Biochemist: A proline catches my eye, the second of an adjacent pair in a loop just before one of the target's helices. The target is a DUF2249 domain-containing protein from Oceanospirillaceae, possibly just one domain of it.

Its sequence is: MPQLVHIDVSELEPPEPMATVLKSLQQLESDAALRVYHRRQPFPLFKLLDEMGYAYHCIELNYSEFAIYIWLKNEESLHDFCYQAANQELAS

The starting design, a 93-residue minibinder, is: NKEKKKIKKELIDLDKKVKKYKKLDKDSKDDKEIKKFAKKLLELVEMIESLPKFPHNLKSFKKLIKEAKKDKDINLVSINVKVTIQLFEEYTN

This is the structural model for those sequences.
């Protein structure tokens, strides 16, 4: 079963949210994905994720509340795992 | 203006140097060079923080850069360079 690591960057001052997410991704094991809680869609982060070989799926939980699921693009089992987790979160 | 153009050029140059350095074999890497990259980044972050109407306090971010320097972690130095570029682009846009 893939692992899902959760972090909350919603209270951090720019640019710490981006720095924290990227540091966490560097430290992930290959069978893990990252779920990030944020109060906004971090479009500059998405650009960097794509360049660095990460896929992501951002869902809106509520007004100004987002969960961003991030995984290595080449890990196909993580893709399905993250979309399943995101769909379950939205249904709750 | 002239100061913003200089900072942008130096950030891009630093990013290129760090990317190239990361590709070197482990045996070719020198802790002194990694610390130099981090020191240069700290200088650029100080310059950015001093720009007119810069909206953020960078004390905590500078601490993250210093930790990467202390740990001689080239991957974290590289990440912090990229983060700084995005921070600067947001300020100038």
């Amino acid at each position: 079963m893939p692992q899902l690591v959760h972090i909350d960057v919603s209270e951090l001052e720019p640019p710490e949210p981006m720095a924290t997410v990227l540091k966490s991704l560097q430290q992930l094991e290959s069978d893990a994905a990252l779920r990030v809680y944020h109060r906004r869609q971090p479009f500059p982060l998405f650009k960097l994720l794509d360049e660095m070989g990460y896929a992501y799926h951002c869902i809106e939980l509520n007004y100004s509340e987002f969960a961003i699921y991030i995984w290595l693009k080449n890990e196909e089992s993580l893709h399905d795992f993250c979309y399943q987790a995101a769909n379950q979160e939205l249904a709750s | 203006n002239k100061e913003k153009k200089k900072i942008k050029k130096e950030l891009i140059d630093l990013d290129k140097k760090v990317k190239k350095y990361k590709k070197l074999d482990k045996d070719s890497k020198d802790d002194k060079e990694i610390k130099k990259f981090a020191k240069k980044l700290l200088e650029l972050v100080e310059m950015i923080e001093s720009l007119p109407k810069f909206p953020h306090n960078l004390k905590s971010f500078k601490k993250l850069i210093k930790e990467a320097k202390k740990d001689k972690d080239i991957n974290l130095v590289s990440i912090n360079v990229k983060v700084t570029i995005q921070l600067f682009e947001e300020y100038t846009n």

Structural biologist: That proline is the target's P15. The binder faces it and its neighbours mainly with helices 3 and 4. Nothing here is measured: structures and outcomes alike are computed predictions. Each step mutates the baseline, meaning the best binder so far.

Biochemist: In helix 4, the binder's L87 rests against target P15. Predict the outcome of L87F on complex formation.

Structural biologist: Complex formation is predicted to be favoured, so this becomes the baseline. F87 covers target P14 as well as P15, although binder S60 and K82 loosen their contacts. Aromatic faces stack well against proline rings, which probably explains the gain.

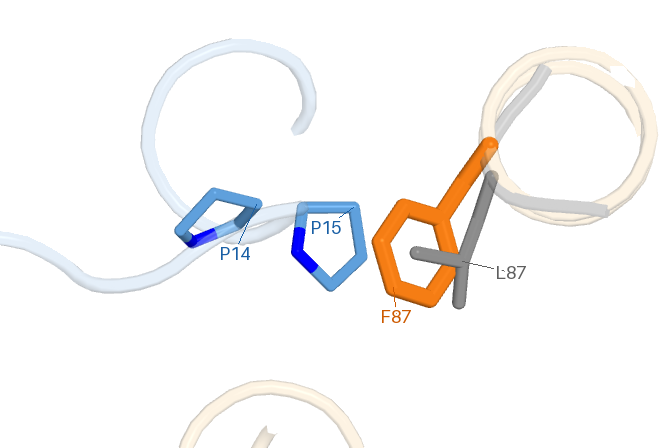
L87F beside target P14 and P15, with the old side chain gray, the new one orange and target residues blue. Each close-up shows one of several predicted models, with close polar atoms joined by dashes; the text goes by what most predictions agree on, which may be fewer bonds.

Biochemist: Binder K22, in helix 1, has no lasting target contact, while F61, in helix 3, meets target P15 and A19. What happens if we go with K22L+F61Y?

Structural biologist: Predicted binding improves, and both mutations carry forward. Y61 keeps the same partners and binder L22 stays off the interface, so the contacts neither explain the gain nor say which mutation supplies it.

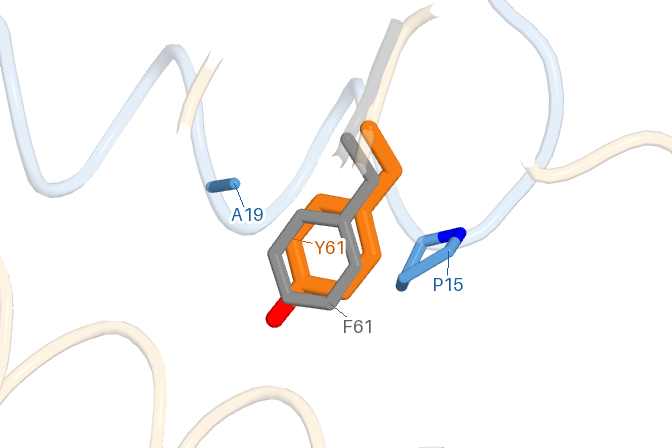
F61Y with target P15 and A19.

Biochemist: Y61 now lies against target P15 and A19. Is it correct to say that Y61L outperforms the baseline?

Structural biologist: No, it is predicted to underperform badly, and the binder can no longer be placed reliably. Leucine is hydrophobic too, so I infer that this spot needs the reach and flat face of a ring.

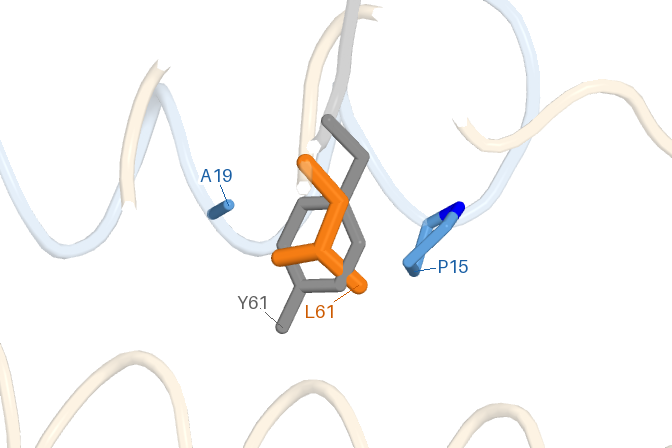
Y61L laid onto the earlier design's pose, with target P15 and A19.

Biochemist: The binder's loop residue L58 grazes target P14 and P15, and F87 covers both. Does L58F+F87V make a better or a worse binder?

Structural biologist: A much worse one, in the prediction. F58 settles against P15, but V87 gives up P14. The new ring may not compensate for the lost one, though either mutation could be responsible.

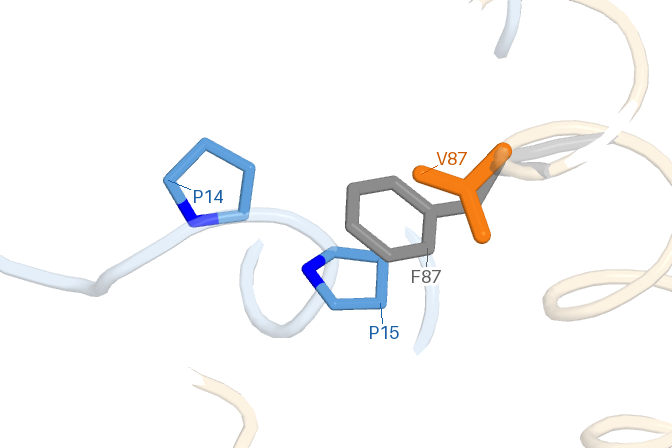
F87V with target P14 and P15.

Biochemist: Y61 contacts target P15 and A19, and Q86, in helix 4, contacts target M18 and P44. Tell me whether Y61G+Q86V binds better or worse than the baseline.

Structural biologist: Far worse, as modelled, with no trustworthy binding arrangement. Glycine removes the ring and tends to destabilize helices. That fits the Y61L result, but valine's share is unknown.

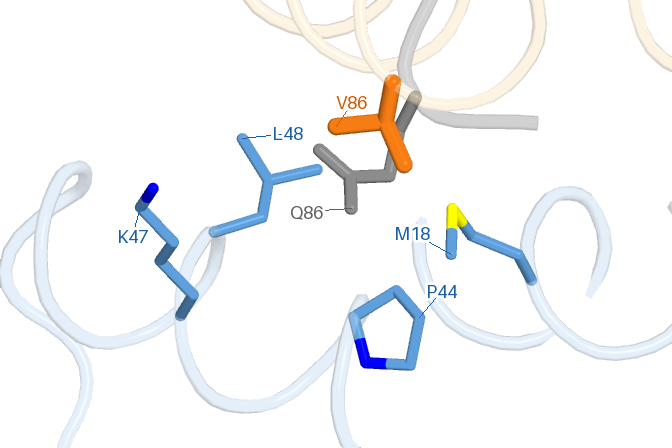
Q86V with target M18, P44, K47 and L48.

Biochemist: S60, in helix 3, brushes target E16, and K82, in helix 4, brushes target L48 and M52. What is the forecast for S60L+K82L?

Structural biologist: Complex formation is predicted to be strongly disfavoured. L60 presses against E16, while L82 keeps only a faint contact with L48. Putting a greasy group beside a carboxylate may be costly, but this step cannot separate the mutations.

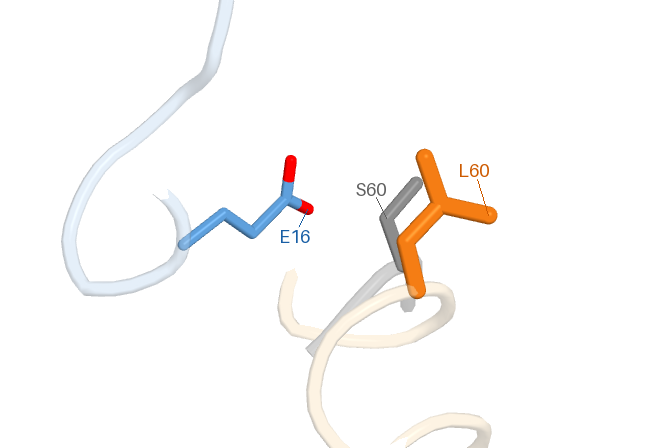
S60L with target E16.

Biochemist: In helix 4, N80 just reaches target A19, and Y91 has no persistent partner on the target. What happens with N80Y+Y91L?

Structural biologist: Binding is expected to improve, and both join the baseline. Y80 lies against A19, while L91 stays out of contact. Alanine's small side chain plausibly leaves room for a ring to cover the helix surface, though Y91L may contribute indirectly.

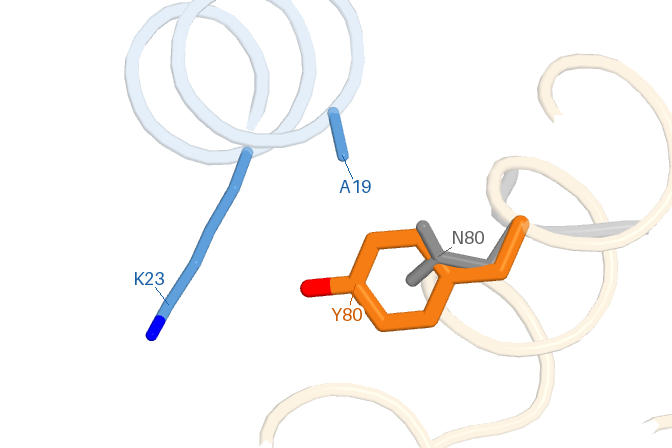
N80Y with target A19 and K23.

Biochemist: The binder's loop residue D73 is off the interface, while I79, in helix 4, touches target L22, Q26 and M52. Does D73L+I79M outperform the baseline?

Structural biologist: No, it underperforms in the prediction. M79 retains L22 and M52 but loses Q26, L73 gains no partner, and binder V83 slips off target A19. Flexible methionine may fit less snugly than isoleucine, or the loop may miss its aspartate.

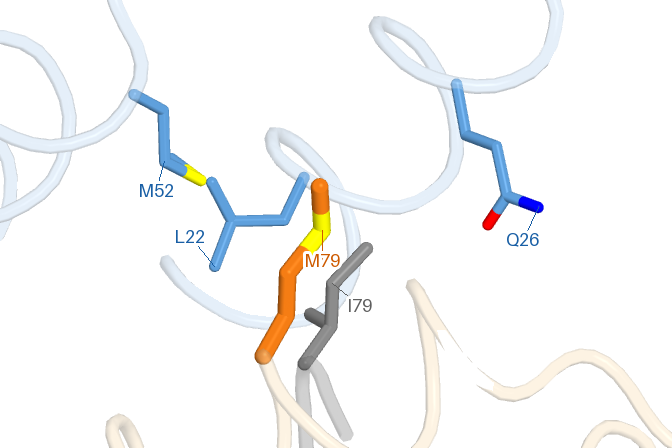
I79M with target L22, Q26 and M52.

Biochemist: Y80 covers target A19, and F87 covers target P14 and P15. Would Y80G+F87L give a better or a worse binder?

Structural biologist: A far worse one, computationally. G80 no longer holds the target, and L87 retains only P15. Binder L64 also leaves target E16, and I79 leaves target M52. Stripping both rings probably loosens the whole face, and glycine may weaken helix 4.

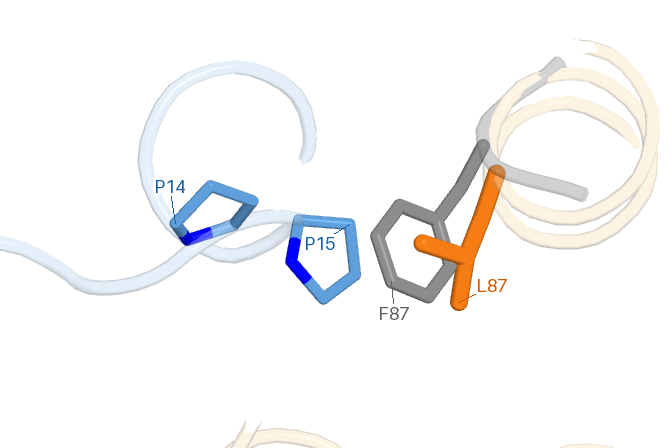
F87L with target P14 and P15.

Biochemist: S60 is still only skimming target E16. Tell me whether S60L alone binds better or worse than the baseline.

Structural biologist: Worse, by prediction. L60 gains closer contact with E16, but the binder's H56 loses its hydrogen bond to target E13, and L64 and I79 lose E16 and M52 respectively. The larger side chain seems to nudge its neighbours out of position.

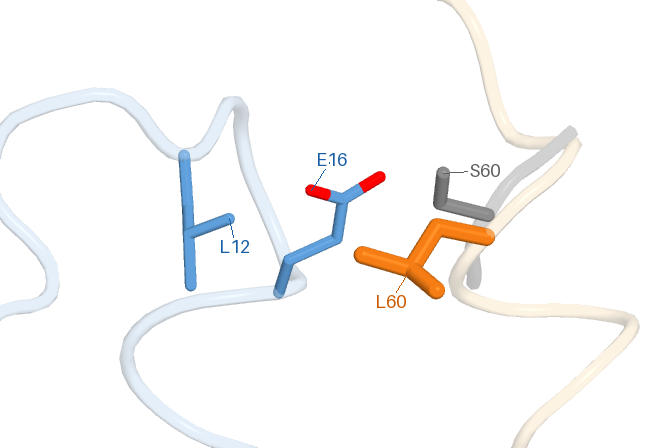
S60L with target L12 and E16.

Biochemist: V83, in helix 4, nestles among target P15, M18 and A19, with F87 on the proline pair. Predict the outcome of V83I+F87Y.

Structural biologist: Complex formation is predicted to be heavily disfavoured. Both keep their partners, and I83 adds target L22, yet the H56 bond to E13 and the L64 contact with E16 disappear. An extra methyl and hydroxyl may together overcrowd a close fit.

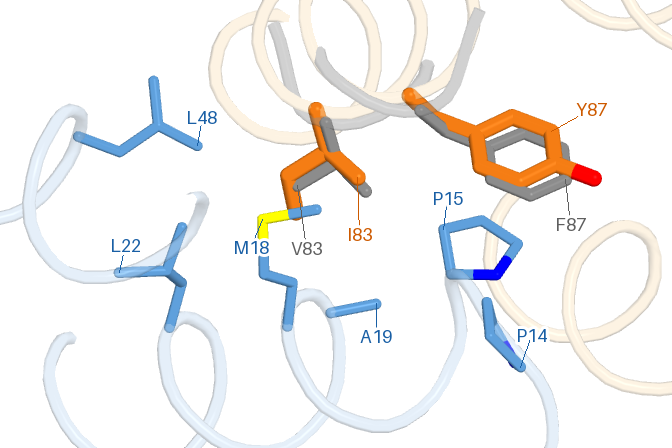
V83I+F87Y with target P14, P15, M18, A19, L22 and L48.

Biochemist: L76, in helix 4, leans on target K23, and F87 spans target P14 and P15. What happens if we go with L76F+F87L?

Structural biologist: Predicted binding gets much weaker. F76 reaches target Q26 and Q27 besides K23, but L87 loses P14, and L64 and I79 again lose E16 and M52. Given the first step, I suspect the missing ring at 87, although F76 is not tested alone.

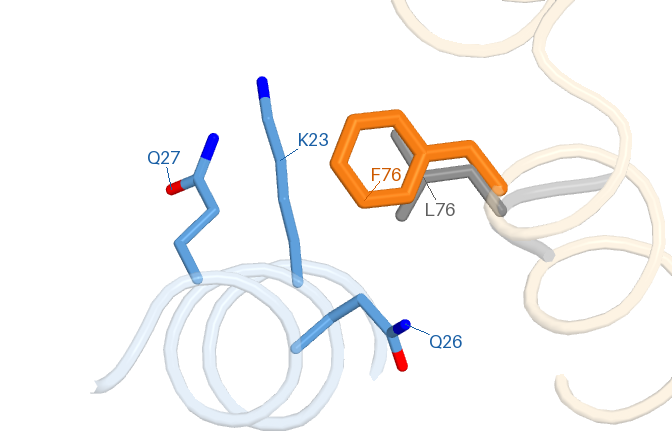
L76F with target K23, Q26 and Q27.

Biochemist: L64, in helix 3, sits against target E16, and N75, in helix 4, grazes target Q26. Is it correct that L64Y+N75V outperforms the baseline?

Structural biologist: No, predicted performance is on par, so the baseline stays. Y64 hydrogen-bonds to target E16 and T20 and touches A19, V75 meets Q26, and binder S60 also bonds to E16. Such polar groups already bond with water, which may explain why the new interactions bring no net gain.

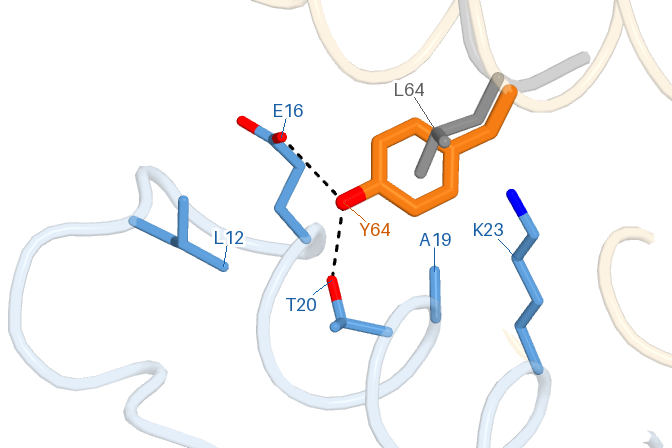
L64Y with target L12, E16, A19, T20 and K23.

Biochemist: The binder's own K23 makes no sustained contact with the target. Does K23S make it better or worse?

Structural biologist: Neither; predicted binding stays comparable, and the mutation is not kept. S23 is also away from the interface, which probably explains the tolerance. Binder I79 loses target M52 without evident cost.

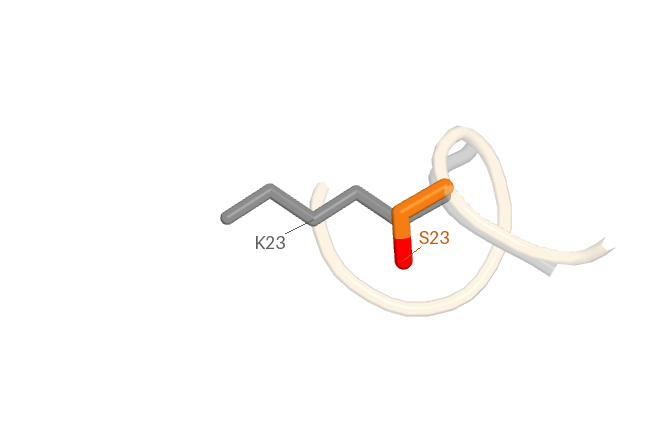
K23S, with no target residue near enough to be drawn.

Biochemist: Back to Y61, against target P15 and A19. Tell me whether Y61W binds better or worse.

Structural biologist: Far worse, as computed. W61 keeps both partners and S60 gains a hydrogen bond to target E16. However, H56 loses its bond to E13, I79 loses M52, and Q86 shifts from target P44 to L48. The larger indole apparently displaces the binder, so ring size seems to matter too.

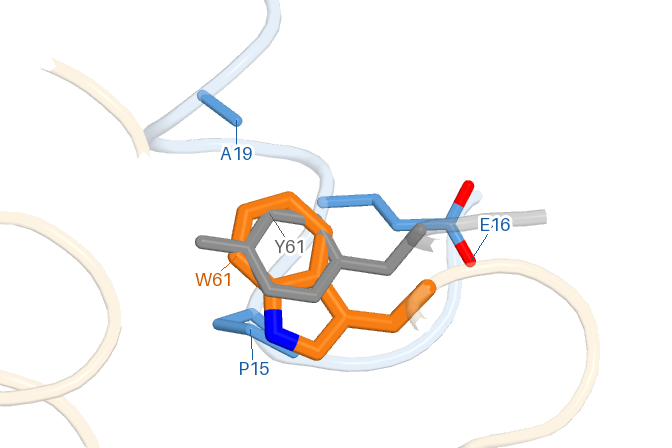
Y61W with target P15, E16 and A19.

Biochemist: Q86 lies against target M18 and P44. How does Q86T affect complex formation?

Structural biologist: It is predicted to leave it essentially unaffected, so Q86 stays. T86 touches the same residues, suggesting that this contact needs neither glutamine's length nor its amide.

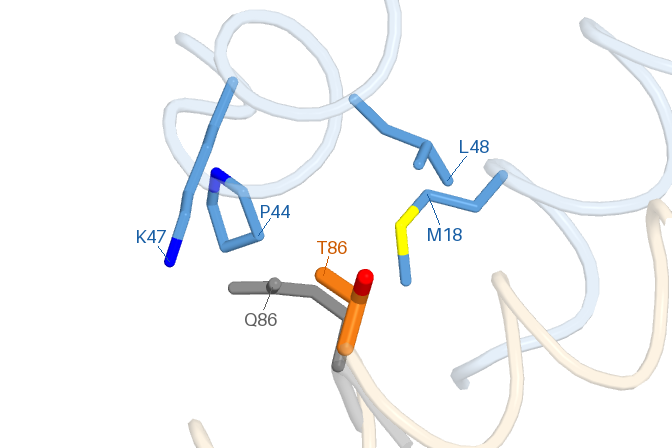
Q86T with target M18, P44, K47 and L48.

Biochemist: V83 touches target P15, M18 and A19. What happens with V83I by itself?

Structural biologist: Modelled binding gets weaker. I83 keeps those partners and adds target L22, but binder Q86 loses M18. Valine seems to fill this space already, so even another methyl is unwelcome. The larger drop with V83I+F87Y suggests that the tyrosine adds a cost in that combination.

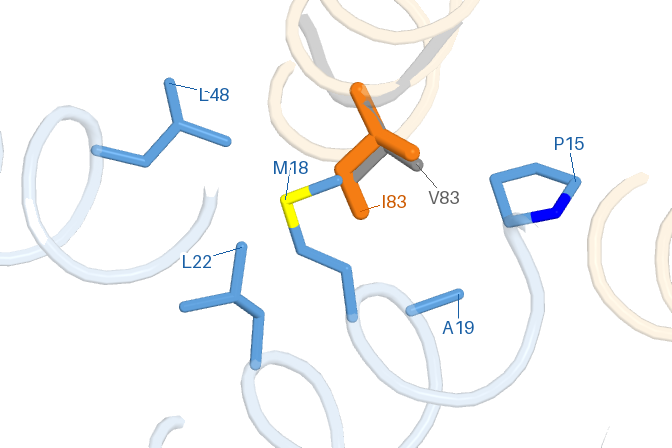
V83I with target P15, M18, A19, L22 and L48.

Biochemist: L64 rests on target E16. Does L64M outperform the baseline?

Structural biologist: No, the prediction puts them level, and L64 stays. M64 trades E16 for target A19. Together with the tyrosine variant, that suggests a tolerant position.

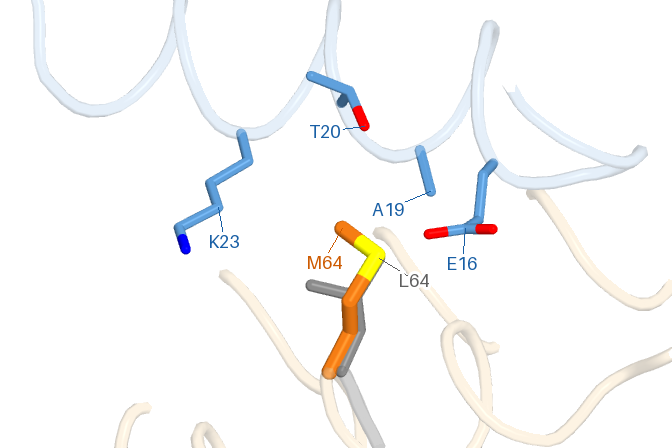
L64M with target E16, A19, T20 and K23.

Biochemist: Which design comes out best overall?

Structural biologist: The one carrying K22L+F61Y+N80Y+L87F+Y91L. It is predicted to bind far better than the start, with a confidently modelled interface.

Its sequence is: NKEKKKIKKELIDLDKKVKKYLKLDKDSKDDKEIKKFAKKLLELVEMIESLPKFPHNLKSYKKLIKEAKKDKDINLVSIYVKVTIQFFEELTN

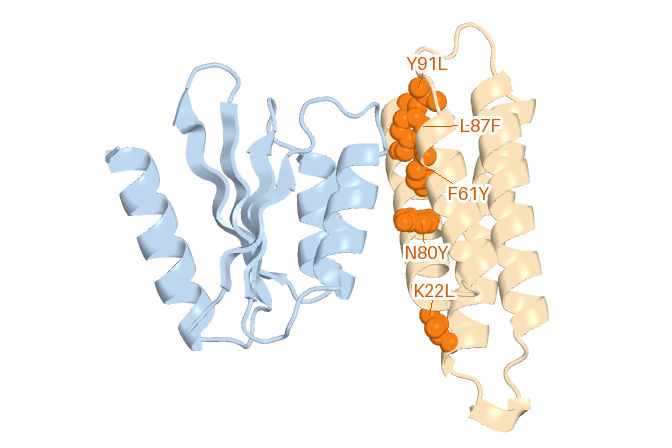
The final complex, with the target pale blue, the binder pale orange and side chains that differ from the start as orange spheres.

Biochemist: So what does this target want from a binder?

Structural biologist: The predictions favour close-fitting rings around its P14, P15 and A19. On the binder, that means phenylalanine at 87 across the prolines, tyrosine at 61 against P15 and A19, and probably tyrosine at 80 over A19. Compact valine suits 83, beside target M18. The best design also keeps I79 against target L22, Q26 and M52, L76 against target K23, E90 against P44, and H56 hydrogen-bonded to E13.

Binder positions 64 and 86 tolerate the conservative or polar alternatives seen in the level steps. The predictions argue against leucine or tryptophan at 61, losing the ring at 87, and adding bulk at 60 or 83. Extra contacts alone do not signal a better design, especially when they come at the expense of existing ones.